Designing a minibinder for a bacterial MaoC-like domain-containing protein

Target sequence: MKIGDEIPAICKTITQEKINRYADASGDYNPIHVDPEFAKNTMFKGTIGHGMMTLAYISEMMTNWLGSGWIYGGNMEVTFFAPTRPELSYAIKGKVVDKKEEAGKKVVECEIWCEDQDGNKVVAGKTSGQLLT

Starting binder: FLFGLTVRANALALLGIFYDDDFSLPAPSVEIDEDGNIVIFLGGETVTFPASAKSASVVIDVTRDGRRIRLRVDVKKDNRRIPVNLTIEELQ

Computed backbone of the complex, before any changes:
Amino acid sequence: MKIGDEIPAICKTITQEKINRYADASGDYNPIHVDPEFAKNTMFKGTIGHGMMTLAYISEMMTNWLGSGWIYGGNMEVTFFAPTRPELSYAIKGKVVDKKEEAGKKVVECEIWCEDQDGNKVVAGKTSGQLLT
Amino acid sequence: FLFGLTVRANALALLGIFYDDDFSLPAPSVEIDEDGNIVIFLGGETVTFPASAKSASVVIDVTRDGRRIRLRVDVKKDNRRIPVNLTIEELQ
């Protein structure tokens, strides 16, 4: 693993069904997420996904890549720029930006982001995890 | 919408509620309402940080299917950024 290495990307299609399941799991039933009639009359012109749902997909990418080194002691810091929209596909991507040793542990830092099909960022930030190999 | 919101979160608590679109565990959610308040959800429990507050700390504990989940939330507003620090852990 080298600085500049790309994390294997994942692609997610956001559906209204997935958004509704996230509402059920969180209790966040804000009508902007779950009520298409309400949402079409807002500045978004339709429902949008929950912001934290996008962080779940970043965690999935990191789990696929680092396994236990992500799960135990991994952290992320993310800034939101735009909502996800139902029935559109998004790419979850990242790359290694630093490697260091802390208290005898190899720590990898990554830049990560979610982008729409035009390459516009929905969220962006960084992750850290332990390299166990 | 969440413009200006920065969220810090640990990995462990996110795995069980987000992996492969499995939303069976209590999930966190963060909203900014029309009055500028930060509204935090965890599995149906809700805490609101008023728009007038510059900082706040709260702990939300939820038990679901025999699992004890703790969400610690720390907010420190400055200028036009609203850093929200979420630490989620499973308790024994």

All structures and binding effects here are computed predictions, and experiments might show something different.

1. What happens when the starting binder, our first reference, receives Ala11→Thr + Ser29→Gln + Gly43→Ser? Predicted affinity decreases. Thr11, in the helix, adds hydrogen bonds to the target backbone at Trp70 and Ile71, while Gln29 keeps its bond to target Asp28 and reaches His50 and Met52. However, binder loop positions 43 and 44 lose their backbone bonds to target Ser26. That loop may need glycine's flexibility, though no edit is isolated.

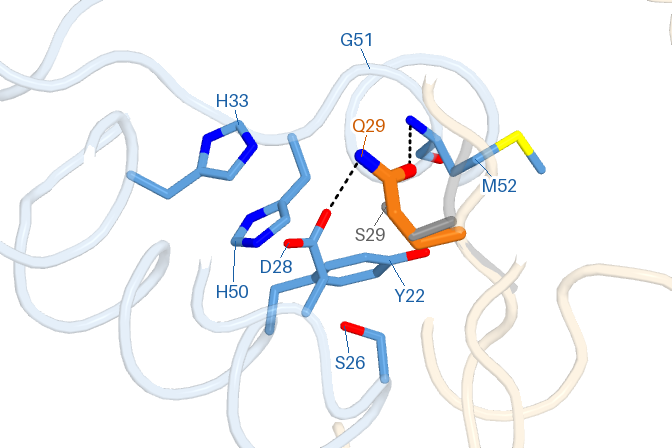
Ser29→Gln, with the old side chain gray, the new one orange, and target Tyr22, Ser26, Asp28, His33, His50, Gly51 and Met52 blue. Throughout, dashed lines are the polar contacts of just the one model drawn; the text follows the consensus of the predictions, so the two can differ.

2. How does Leu2→Met + Thr6→Ser + Phe41→Arg fare? It scores below the reference. Met2 extends to target Gly51 and Met52, and Ser6 still hydrogen-bonds to target Thr79 but leaves Glu77. Arg41 forms a salt bridge with target Asp28 while giving up Gly27. The charge pair may not repay the lost packing, but any of the edits could be responsible.

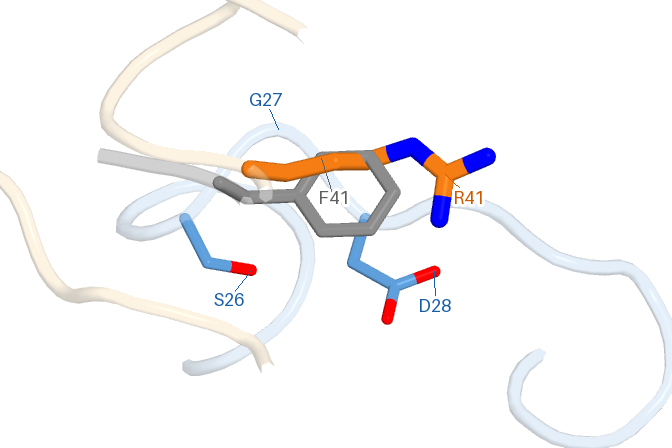
Phe41→Arg beside target Ser26, Gly27 and Asp28.

3. What does Leu42→Phe do in the binder's third strand? The design ranks higher and becomes the reference. Both side chains only graze target Ser26, so the contacts do not explain the gain.

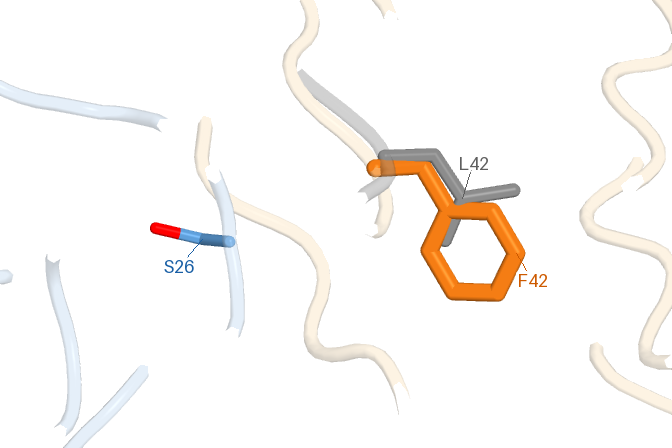
Leu42→Phe with target Ser26.

4. And Phe41→Val, next door? It is strongly disfavored by the calculation. Valine meets target Gly27 and Asp28, just as phenylalanine does. With the partners unchanged, shape may be the reason: a flat ring can cover a glycine-containing loop more fully than a short, branched side chain.

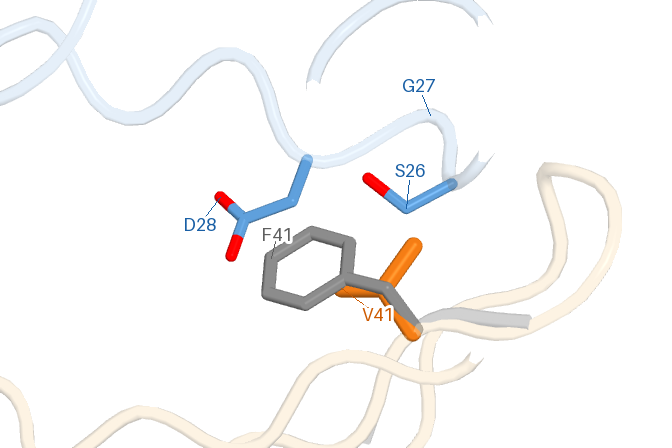
Phe41→Val with target Ser26, Gly27 and Asp28.

5. Where does Leu5→Phe + Phe18→Pro + Thr63→Ile place the binder? It ranks lower. Phe5 settles against target Phe80, but binder Leu2 loses that same partner. In the loop after the helix, Pro18 retains target Ala56 and gives up the aromatic contact with Tyr22. Binder position 63 has no lasting target contact either way. The cost cannot be assigned to one edit.

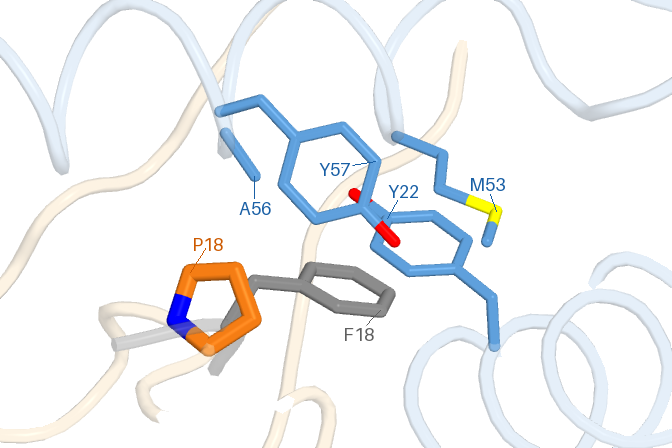
Phe18→Pro among target Tyr22, Met53, Ala56 and Tyr57.

6. Does Ile17→Pro alone help or hurt? It is expected to hurt. Both loop residues lie against target Tyr22, so the contacts offer no clear cause. Proline restricts the backbone, perhaps awkwardly in this version of the loop.

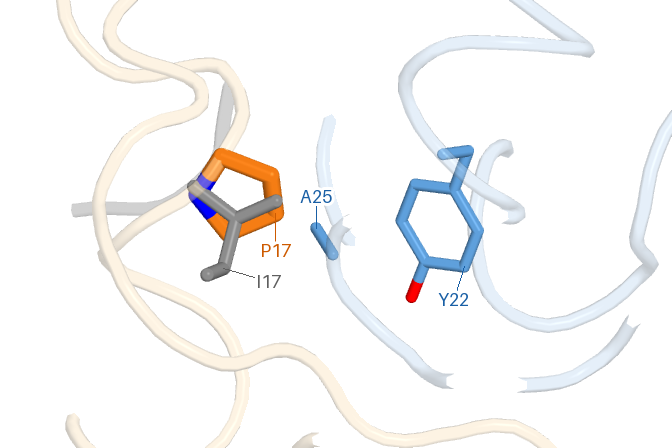
Ile17→Pro near target Tyr22 and Ala25.

7. What comes of Phe41→Lys? It scores below the reference. Lysine makes a salt bridge with target Asp28 but loses Gly27, and binder Glu31 no longer rests against that aspartate. Together with the arginine and valine variants, this suggests that broad coverage by a ring matters more here than complementary charge.

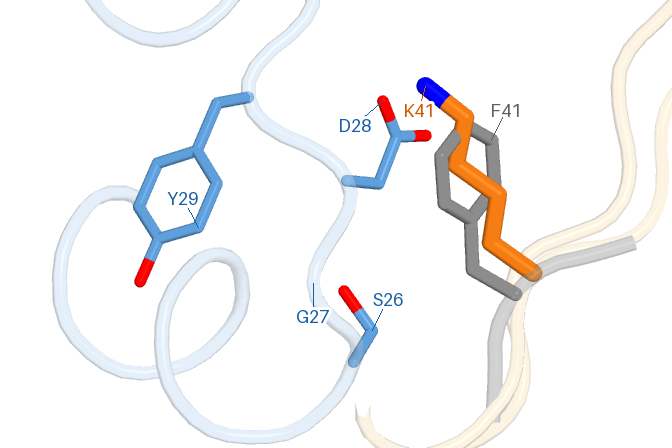
Phe41→Lys alongside target Ser26, Gly27, Asp28 and Tyr29.

8. How does Ile17→Leu + Phe18→Pro + Ala51→Lys compare? Predicted affinity decreases sharply. Position 17 moves from target Tyr22 to Ala56, and position 18 from target Tyr22 and Ala56 to Tyr57. Binder Leu86 also loses target Met52, while position 51 has no stable partner before or after. Withdrawal of these loop residues from Tyr22 without adequate compensation is one possible cause.

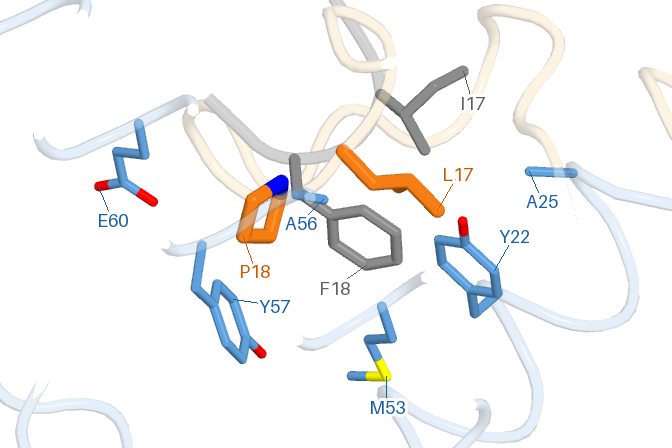
Ile17→Leu + Phe18→Pro with target Tyr22, Ala25, Met53, Ala56, Tyr57 and Glu60.

9. What is the effect of Pro28→Leu, just before the second strand? The design ranks far lower. The backbone hydrogen bond to target Tyr22 survives, and leucine reaches target Met52, but binder Leu86 loses its hold on that methionine. Leucine may merely displace an existing contact while sacrificing proline's rigidity.

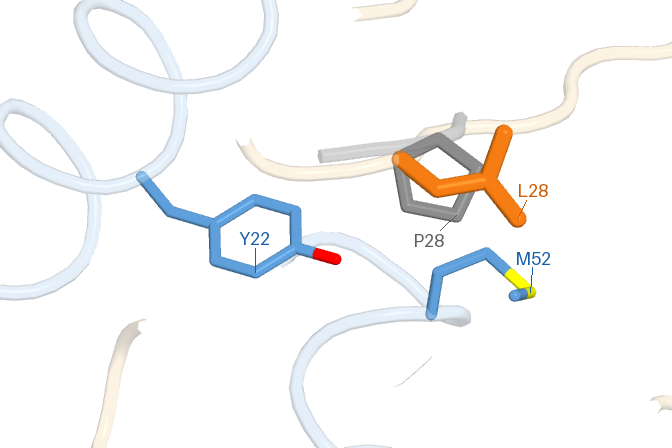
Pro28→Leu with target Tyr22 and Met52.

10. What does the calculation make of Ile17→Pro + Phe18→Pro + Lys76→Asp? The combination is favored and becomes the reference, carrying Phe42 along. Pro17 shifts from target Tyr22 to Ala25, and Pro18 exchanges target Tyr22 and Ala56 for Met53 and Tyr57. Nearby, the backbone of binder Leu14 gains a hydrogen bond to target Ser59, and binder Tyr19 gains one to target Thr63, although packing against target Leu55 by binder Val7 is among the losses. Position 76 has no steady target contact in either form.

Each proline has appeared without the other in a lower-ranking design, so together they may set a loop shape that suits the target's helices. An indirect contribution from Asp76 remains possible.

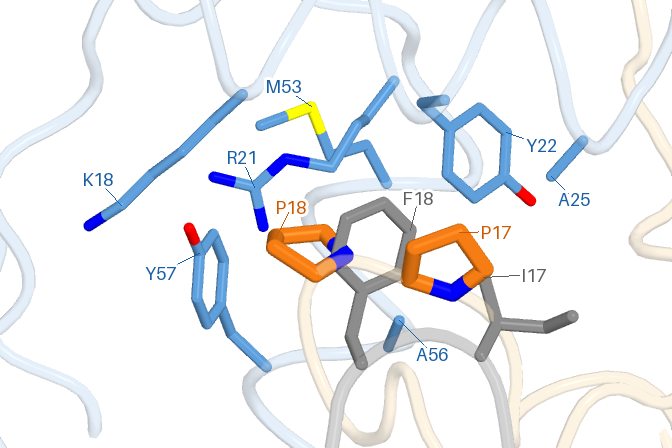
Ile17→Pro + Phe18→Pro with target Lys18, Arg21, Tyr22, Ala25, Met53, Ala56 and Tyr57.

11. How does Phe1→Ala, at the binder's tip, turn out? Predicted affinity decreases. The ring sits among target Phe44, Phe80, Ala82 and Pro83, whereas alanine only brushes Phe44. A methyl group is probably too small to cover this hydrophobic patch.

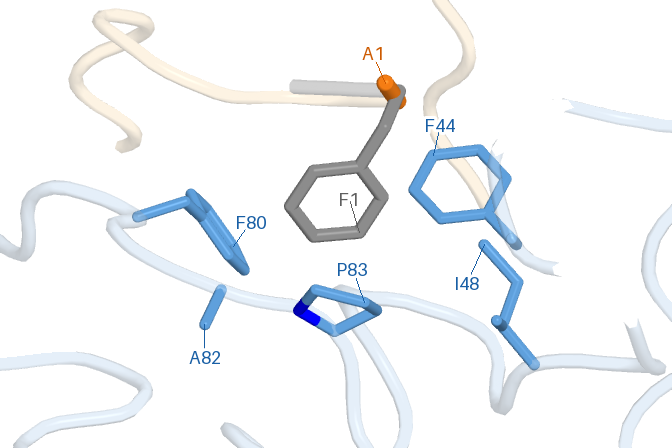
Phe1→Ala among target Phe44, Ile48, Phe80, Ala82 and Pro83.

12. What about Ser29→Glu in the second strand? It scores far below the reference. Serine's hydroxyl hydrogen-bonds to target Asp28, and glutamate replaces that bond with a nearby negative charge. Repulsion likely outweighs its new hydrogen bonds to the target backbone at Gly51 and Met52. Binder Val30 also loses contact with that methionine.

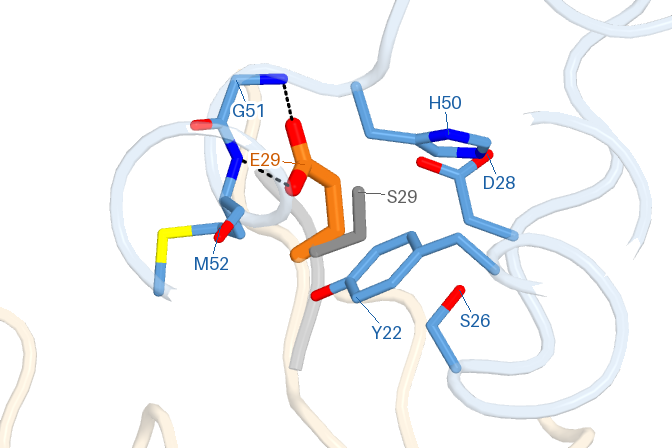
Ser29→Glu with target Tyr22, Ser26, Asp28, His50, Gly51 and Met52.

13. Is Arg8→Ser + Ala13→Leu + Tyr19→Arg favored or disfavored? The calculation disfavors it. Position 8 still touches target Glu77, and position 13 still only skims target Met52. The clearest change is that Tyr19 lies along target Ser59, Glu60 and Thr63, hydrogen-bonding to the threonine, while arginine finds no stable partner. That loss is a plausible cause, though it is not isolated.

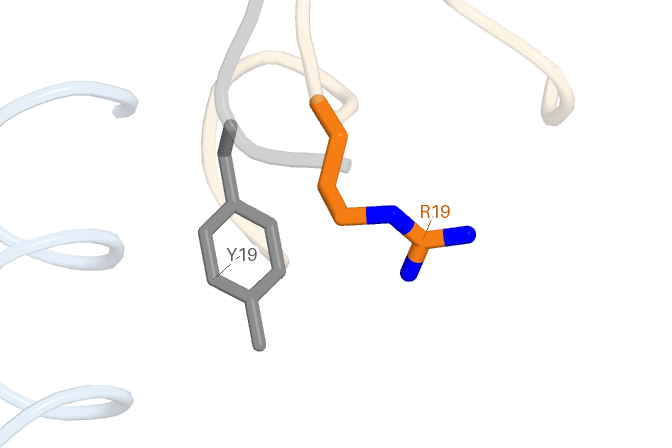
Tyr19→Arg, with the old binder overlaid on the new pose and no target residue near enough to draw.

14. Which way does Ser29→Pro move the design? It ranks much lower. The hydrogen bond to target Asp28 disappears, and proline hardly reaches target Met52. Farther away, binder Phe1 loses target Ala82 and Pro83. Proline lacks both a hydroxyl and a backbone NH, so it may distort the strand as well as remove a polar anchor.

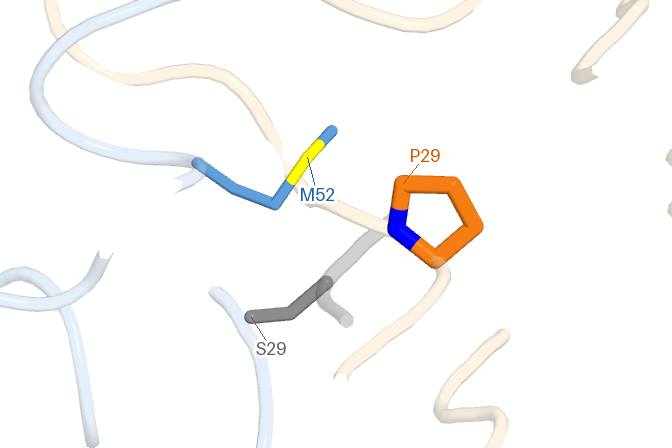
Ser29→Pro near target Met52, with the old binder overlaid on the new pose.

15. How does Pro28→Leu behave now that Pro17, Pro18 and Asp76 are present? It is again expected to hurt, though by a smaller margin. Leucine keeps the backbone bond to target Tyr22 and meets Met52, which binder Leu86 again loses. The repeated exchange supports the idea that these leucines compete for the same surface.

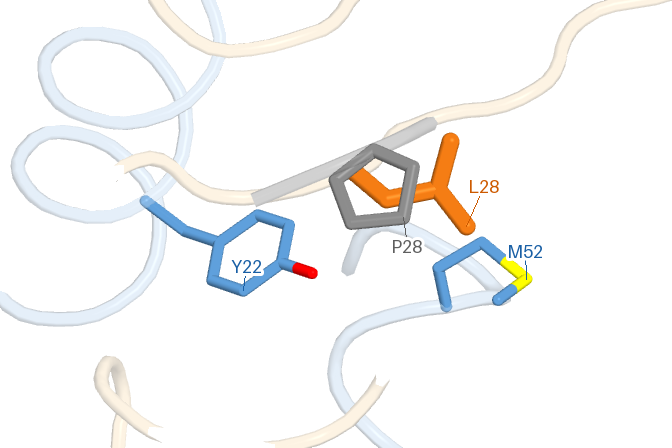
Pro28→Leu beside target Tyr22 and Met52.

16. What follows from Pro17→Leu? Predicted affinity decreases greatly. Position 17 moves from target Ala25 back to Tyr22, and the hydrogen bonds from binder Leu14 to target Ser59 and from binder Tyr19 to target Thr63 both vanish. This single edit suggests that Pro17, beside Pro18, holds the loop where those bonds can form.

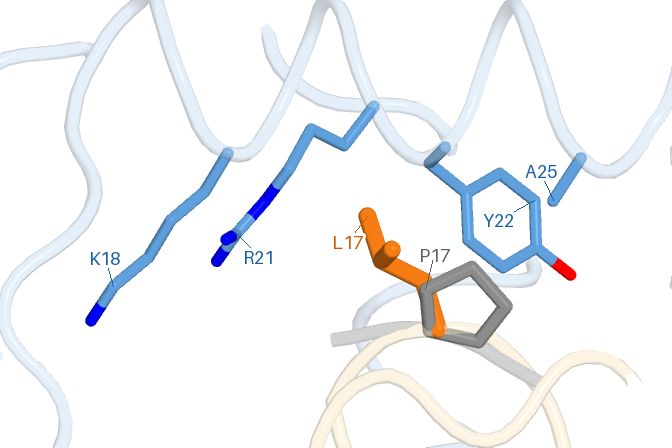
Pro17→Leu with target Lys18, Arg21, Tyr22 and Ala25.

The best design comes from trial 10. It carries Ile17→Pro + Phe18→Pro + Leu42→Phe + Lys76→Asp, ranks far above the start and has a confidently predicted interface.

Final binder: FLFGLTVRANALALLGPPYDDDFSLPAPSVEIDEDGNIVIFFGGETVTFPASAKSASVVIDVTRDGRRIRLRVDVDKDNRRIPVNLTIEELQ

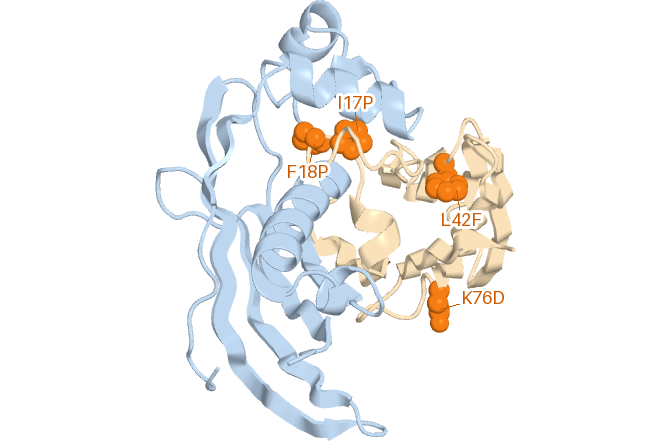
The whole final complex, with the target pale blue, the binder pale orange and side chains that differ from the start as orange spheres.

The predictions favor a binder whose first strand pairs with the target backbone at Met76, Val78 and Phe80, with binder Ala11 against target Trp70, Ile71 and Gly74, and binder Leu14 against target Leu55, Ser59 and Met76. They favor aromatic rings at binder position 1 for the hydrophobic patch around target Phe44, at 41 over target Gly27 and Asp28, and probably at 19 beside target Thr63. Binder Phe42 is also preferred, for unclear reasons.

Binder position 29 does best as a small hydrogen-bond donor, serine, facing target Asp28. In the binder's loops, proline is favored at 28 and as a pair at 17 and 18. The calculations argue against keeping only half of that pair, shrinking the rings at 1 or 41, trading the latter for a salt bridge, placing leucine at 28, or putting a negative charge or proline at 29.